Engineer: This site mixes acidic and basic side chains with exposed prolines and leucines, so a binder has to satisfy charged groups while covering nonpolar patches. The target is translation initiation factor SUI1 from Nitratifractor, possibly one domain of it, and the binder is a nanobody.

Target: MFEIGAKIDAGWSSDNKQKKKSKSSEDALPPEKHTLKIRLEKRRGKWVTLCSPFRLPREEKSRLLSSLKKELGCGGTFKEETLELQGKRSEELRQALKQRGFSKTN

Starting binder: QVQLVESGGGLVQAGGSLRLSCAASGFTISNSYAAWYRQAPGKEREWVAAIHASGGSTKYADSVKGRFTISRDNAKNTVYLQMNSLKPEDTAVYYCYVFSETVYWGQGTQVTVSA

A model of the two together, with the target as the first chain:
């Protein structure tokens, strides 16, 4: 569980609406055109695996997340362009993304 | 039984056209990412065209832009690739790819473009 995901983003009250609305379908990329960075963070003593930036419509993000959580047996969420998975799963995630066509990762 | 079945391949003269079809059974392709890949003899498989979920935006490899059009018919549960102005270098096995609840690949259909 991620402590940050439920916060009110006070800095968003002004201009962020236009950015969020314009991103989903017009800027979408095929998996092979993504260049993804996977990194680990330790949050309150627990590891989180992070991967960004995804350029996918909301529905494709939702399907990707659901598929990865099922395959890897973990919780997770998407926060805008960033996938977050519970645990220390860099190599597992890299391989699962490769199987889905995301071949360019660090 | 879950399947993707490609059809529409064959032999065509340069400058001609073909339409490939990829029919899904056992799952629904509506609002799924779909794509076409191809593999020419002696080369790696390459991405050719994609149609995204929601809004249906399309993307194309530079080598096919302006000549190929990907589309989806949700009522027929089918993805299409319209290939116009075909060139001998378009000769390849073409594969359908759909990402629904998981990744699905078709078996491939041969396209041969003669001079």

Analyst: All structures here are computed, and each edit's effect is inferred from a prediction, not measured. Numbering is sequential along each chain, not by an antibody scheme. Each step edits the template, meaning the best design so far.

Engineer: Would S100A/E101D likely compromise the binder's hold?

Analyst: Unlikely; the hold is predicted to tighten, and this becomes the template. In CDR3, alanine gives up serine's hydrogen bond to target R63, while the shortened acid still only grazes target S67. The binder shifts, its K59 bonding to the backbone of target A28 and its Y97 resting against target R100. Neither edit can take sole credit.

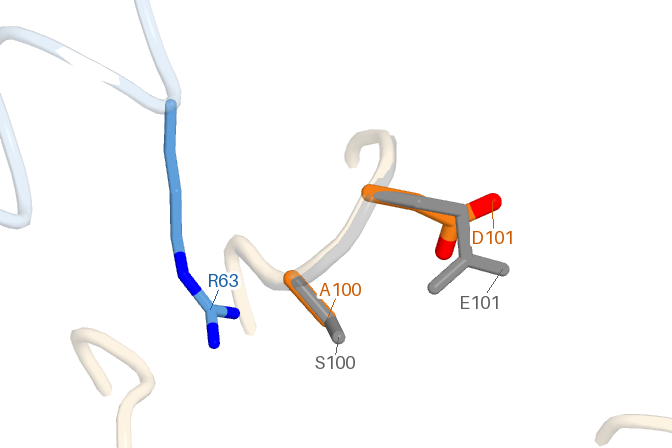
S100A/E101D near target R63, with old side chains gray (overlaid on the new pose), new ones orange and target residues blue. Here and below, any dashes link polar atoms that lie close in one sampled model; the text counts only contacts that most of the models share.

Engineer: Is the S32N/S57G variant predicted to be the better binder?

Analyst: Yes, predicted better, and both edits carry forward. In CDR1, asparagine keeps the hydrogen bond to target R63 and adds packing against it, perhaps through its longer reach. In CDR2, glycine drops a faint contact with target S25. The pose shifts again.

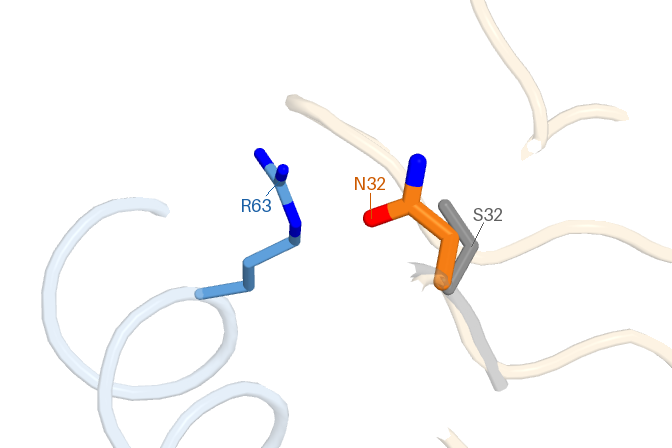
S32N beside target R63.

Engineer: Which direction does binding move with N32Y/H52F?

Analyst: Sharply downward, as modelled. Tyrosine lies against target R63 without asparagine's hydrogen bond. In CDR2, phenylalanine loses histidine's hydrogen bond to target E60 and its packing on L29 and E60. Both charged partners seem to need a well-placed polar group.

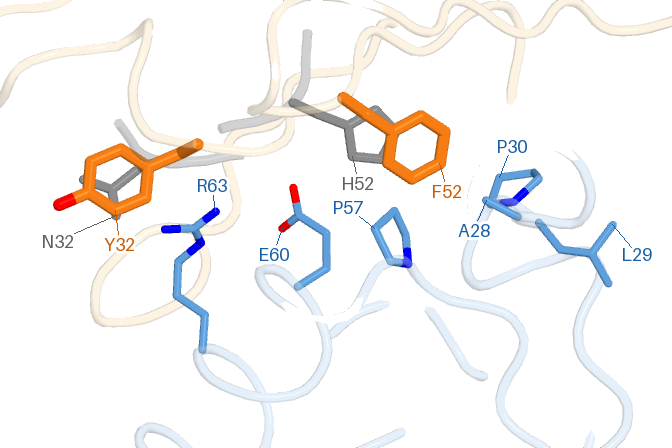
N32Y/H52F with target A28, L29, P57, E60 and R63.

Engineer: Judge the G56D variant: does binding drop?

Analyst: Yes, predicted binding drops steeply. This CDR2 glycine only skims target A28 and P57, and aspartate finds no lasting partner. The contacts explain little; the loop may need glycine's small size or backbone freedom.

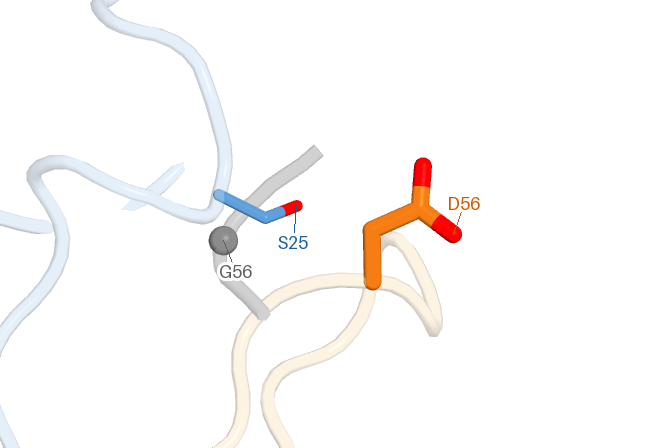
G56D near target S25, with the old binder overlaid on the new pose.

Engineer: Say we put N31T/Y97F into the binder. Gain, loss, or no real change?

Analyst: A predicted loss. In CDR1, threonine loosens the contact with target E59. In CDR3, phenylalanine lacks tyrosine's hydroxyl and loses the hydrogen bond to the backbone of target R100. Either could be responsible.

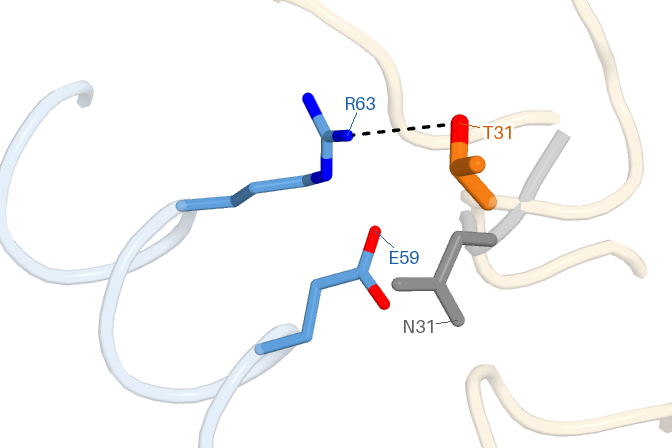
N31T with target E59 and R63.

Engineer: Would D101L/V103T likely compromise the hold?

Analyst: Yes, severely, by the prediction. Both CDR3 positions keep their contacts, with target S67 and R100 respectively, but binder K59 loses its bond to the target backbone. The local contacts leave so large a fall unexplained, though removing an acid near basic target residues may contribute.

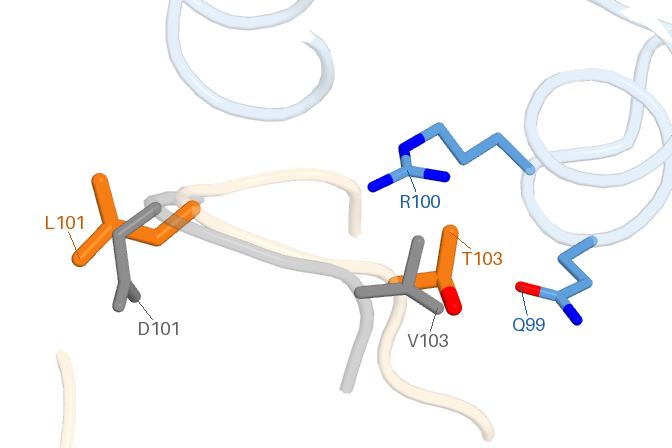
D101L/V103T with target Q99 and R100.

Engineer: Is the F99L variant predicted to be the better binder?

Analyst: Yes, predicted better, and it becomes the template. This CDR3 phenylalanine lies against target L64, S67 and R100; leucine settles on R63 and L64. Binder D101 now forms a salt bridge with target K70, and binder Y97 packs against target R100. The smaller hydrophobe probably lets its neighbours seat better.

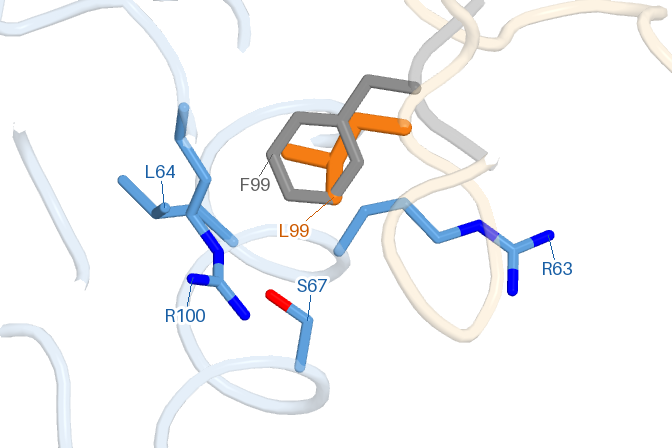
F99L among target R63, L64, S67 and R100.

Engineer: Which direction does binding move with N32S?

Analyst: Far downward in the prediction. Serine still hydrogen-bonds to target R63, but binder L99 loses its packing on that arginine. This lone reversal shows that asparagine matters in this template, possibly by holding R63 where the leucine can reach it.

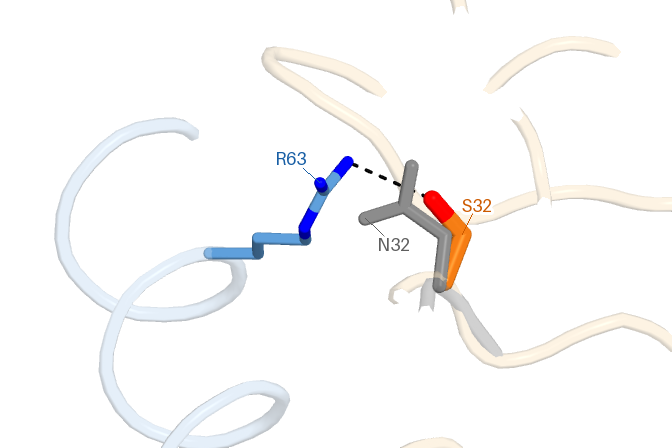
N32S beside target R63.

Engineer: Judge A100I/V103D: does binding drop?

Analyst: Yes, it is expected to drop heavily. In the template, alanine grazes target R63 and valine rests on target R100. The variant cannot be placed reliably, so crowding by isoleucine and loss of valine's nonpolar contact are only guesses.

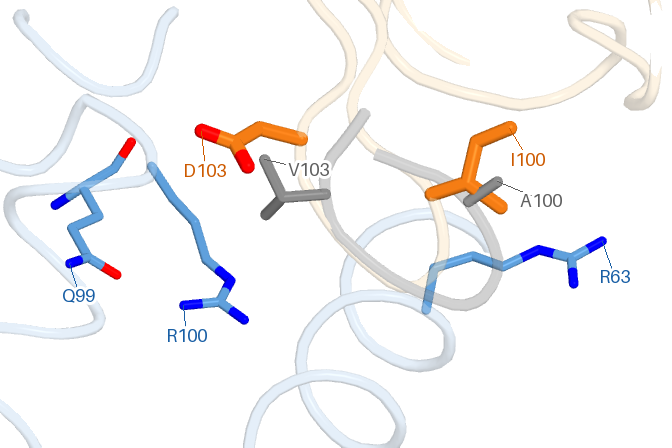
A100I/V103D with target R63, Q99 and R100.

Engineer: Say we introduce H52A. Gain, loss, or no real change?

Analyst: A large predicted loss. Histidine fits against target A28, L29 and E60 and hydrogen-bonds to E60. Alanine keeps none of this, and the binder adopts a different pose, suggesting that the polar ring is an anchor.

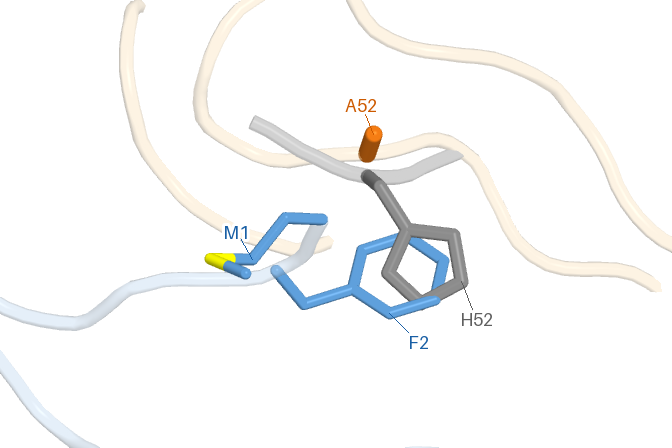
H52A with target M1 and F2, the old binder overlaid on the new pose.

Engineer: Would Y33D/A100S likely compromise the hold?

Analyst: Yes, the computed hold is far weaker, with no trustworthy pose. The edits remove a CDR1 ring covering target P31 and E60 and restore serine near target R63. An acid facing E60 could be repelled, but this pair doesn't isolate that.

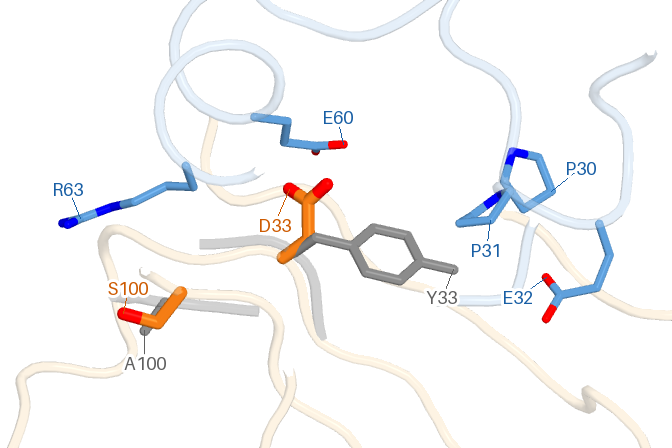
Y33D/A100S overlaid on the earlier pose, with target P30, P31, E32, E60 and R63.

Engineer: Is L99F/D101K predicted to be the better binder?

Analyst: No, predicted much worse. The pose shifts, and phenylalanine trades target R63 for S67 and R100 while keeping L64. Lysine loses aspartate's salt bridge to target K70 and may repel that like charge.

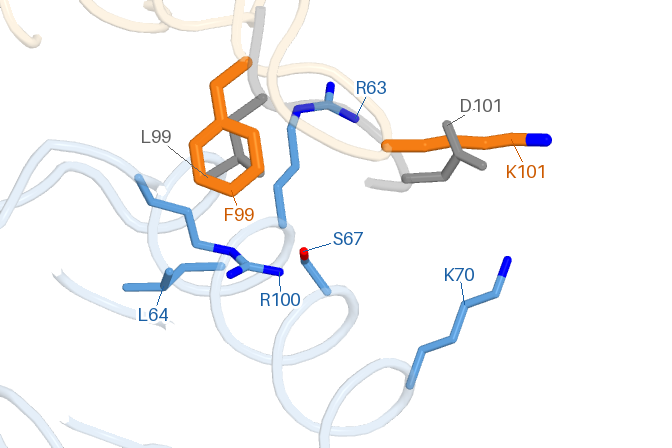
L99F/D101K with target R63, L64, S67, K70 and R100.

Engineer: Which direction does binding move with G56V/Y97W?

Analyst: Steeply downward, as computed. Valine loses glycine's light contacts, and tryptophan sits on target P31 where tyrosine meets R100. In the shifted pose, binder framework residue Y37 loses its hydrogen bond and packing with target E32. Added bulk at either position may displace the binder.

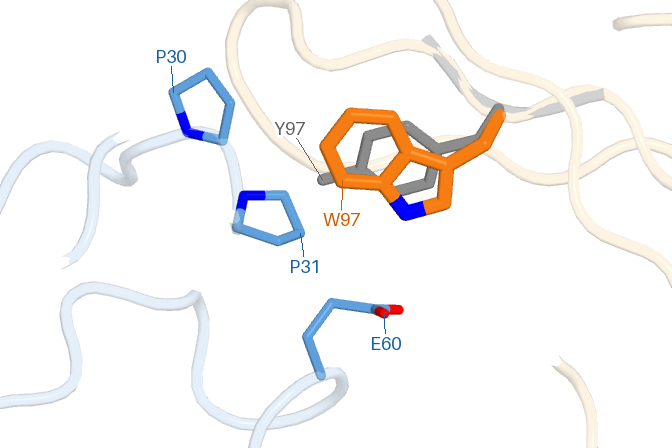
Y97W with target P30, P31 and E60, the old binder overlaid on the new pose.

Engineer: Judge N31Y/Y33N: does binding drop?

Analyst: Yes, modelled binding drops a long way. The edits replace the asparagine lying on target E59 and the ring covering target P31 and E60. No dependable pose emerges, though asparagine is plausibly too small to stand in for that ring.

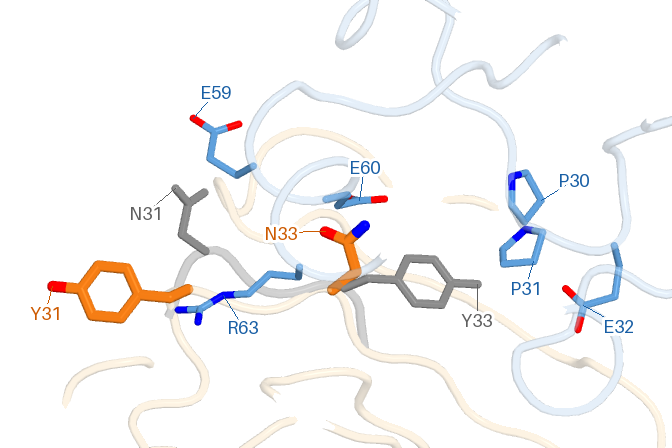
N31Y/Y33N overlaid on the earlier pose, with target P31, E59, E60 and R63.

Engineer: Say we build in G56H/L99F. Gain, loss, or no real change?

Analyst: A heavy loss is predicted. Histidine rests on target P57, which glycine only brushes, and phenylalanine returns to target L64, S67 and R100. The binder shifts, losing its D101 salt bridge and Y97 packing. That fits leucine helping CDR3 to seat, although replacing glycine may also cost.

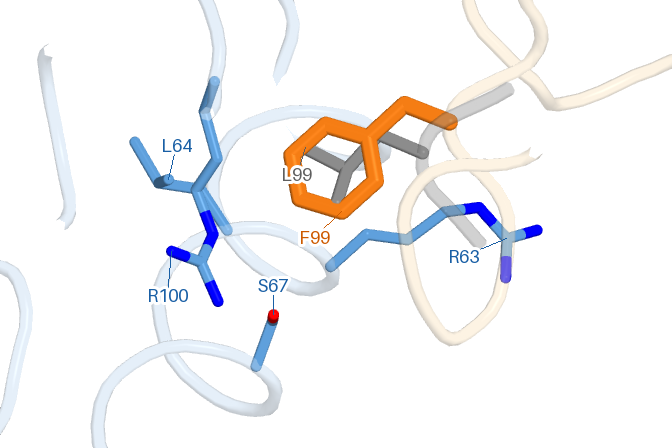
L99F with target R63, L64, S67 and R100.

Engineer: Would Y33E likely compromise the hold?

Analyst: Yes, the predicted hold weakens greatly, and the placement is uncertain. Here the tyrosine is replaced alone. Glutamate probably cannot cover target P31 as a ring does, and it would bring negative charge toward target E60.

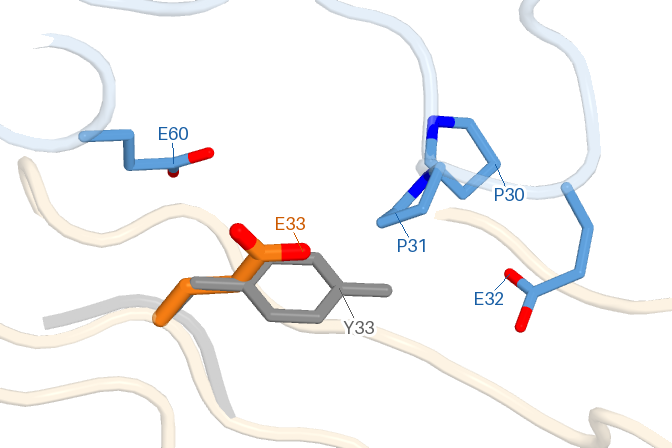
Y33E overlaid on the earlier pose, with target P30, P31, E32 and E60.

Engineer: Is N31R/A53Q predicted to be the better binder?

Analyst: No, predicted far worse. Arginine loses asparagine's contact with target E59, despite their opposite charges. In CDR2, glutamine loses alanine's packing on target P57 and E60 and its backbone hydrogen bond to E60. The pose shifts, perhaps because the longer side chains prevent a close approach.

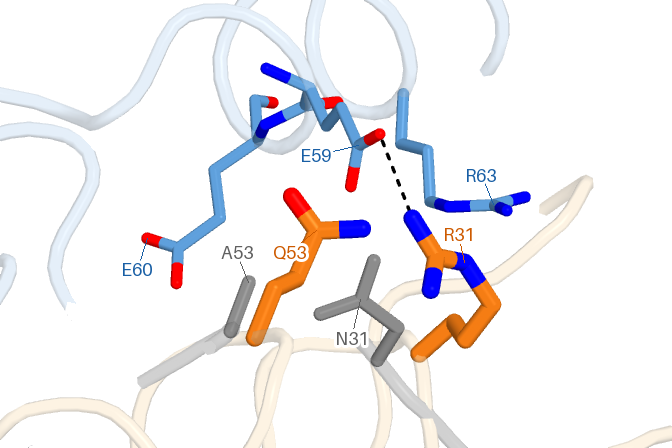
N31R/A53Q with target E59, E60 and R63, the old binder overlaid on the new pose.

Engineer: Which direction does binding move with A53S/L99T?

Analyst: Strongly downward in the prediction, with no reliable pose to inspect. Both edits put hydroxyls where nonpolar side chains meet the target, alanine at P57 and E60, leucine at R63 and L64. Burying unpaired polar groups could be the cost.

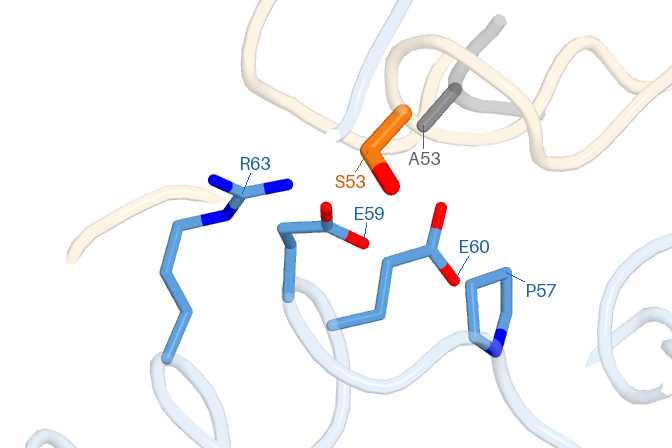
A53S with target P57, E59, E60 and R63.

Engineer: Judge A100Y: does binding drop?

Analyst: Yes, it is predicted to drop. Tyrosine lies against target R63, which alanine hardly reaches, yet the extra contact brings no benefit. The contacts don't show why.

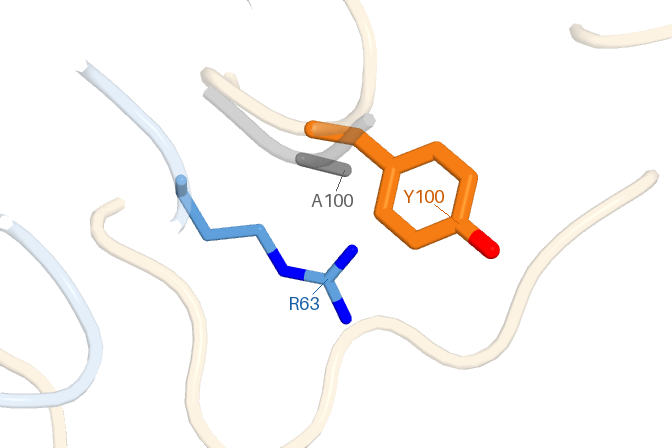
A100Y beside target R63.

Engineer: Which design comes out best overall?

Analyst: The template carrying S32N/S57G/F99L/S100A/E101D. It is predicted to bind far better than the start, with a confidently modelled interface.

Final binder: QVQLVESGGGLVQAGGSLRLSCAASGFTISNNYAAWYRQAPGKEREWVAAIHASGGGTKYADSVKGRFTISRDNAKNTVYLQMNSLKPEDTAVYYCYVLADTVYWGQGTQVTVSA

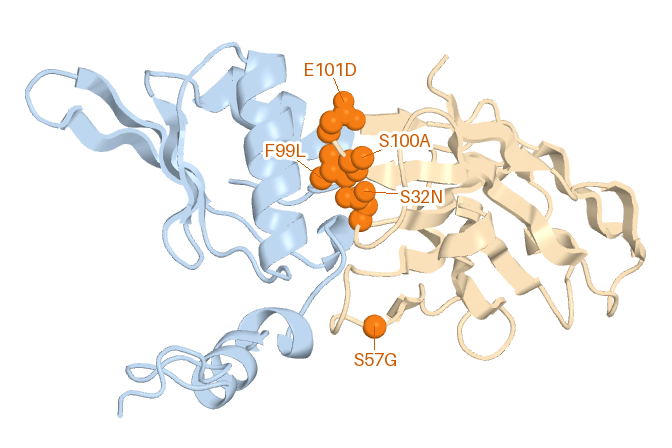
The final complex, with the target pale blue, the binder pale orange and side chains that differ from the start as orange spheres.

Engineer: What does this target want from a binder?

Analyst: The predictions favor a close fit around target E60: an aromatic Y33 that also covers target P31, an H52 that both packs and hydrogen-bonds, and a small A53. Along the target helix bearing R63, L64 and K70, they favor the binder's N32 amide, compact hydrophobic L99 and acidic D101, though that acid is never changed alone. At the edges, binder Y97 and V103 rest on target R100, while binder Y37, W47 and K59 hold the target stretch from A28 to E32.

They also favor keeping binder G56 and A100, although both make little contact. The things to avoid in the binder are an acid at 33 or 56, loss of histidine at 52, serine at 32, and aromatic bulk at 99 or 100.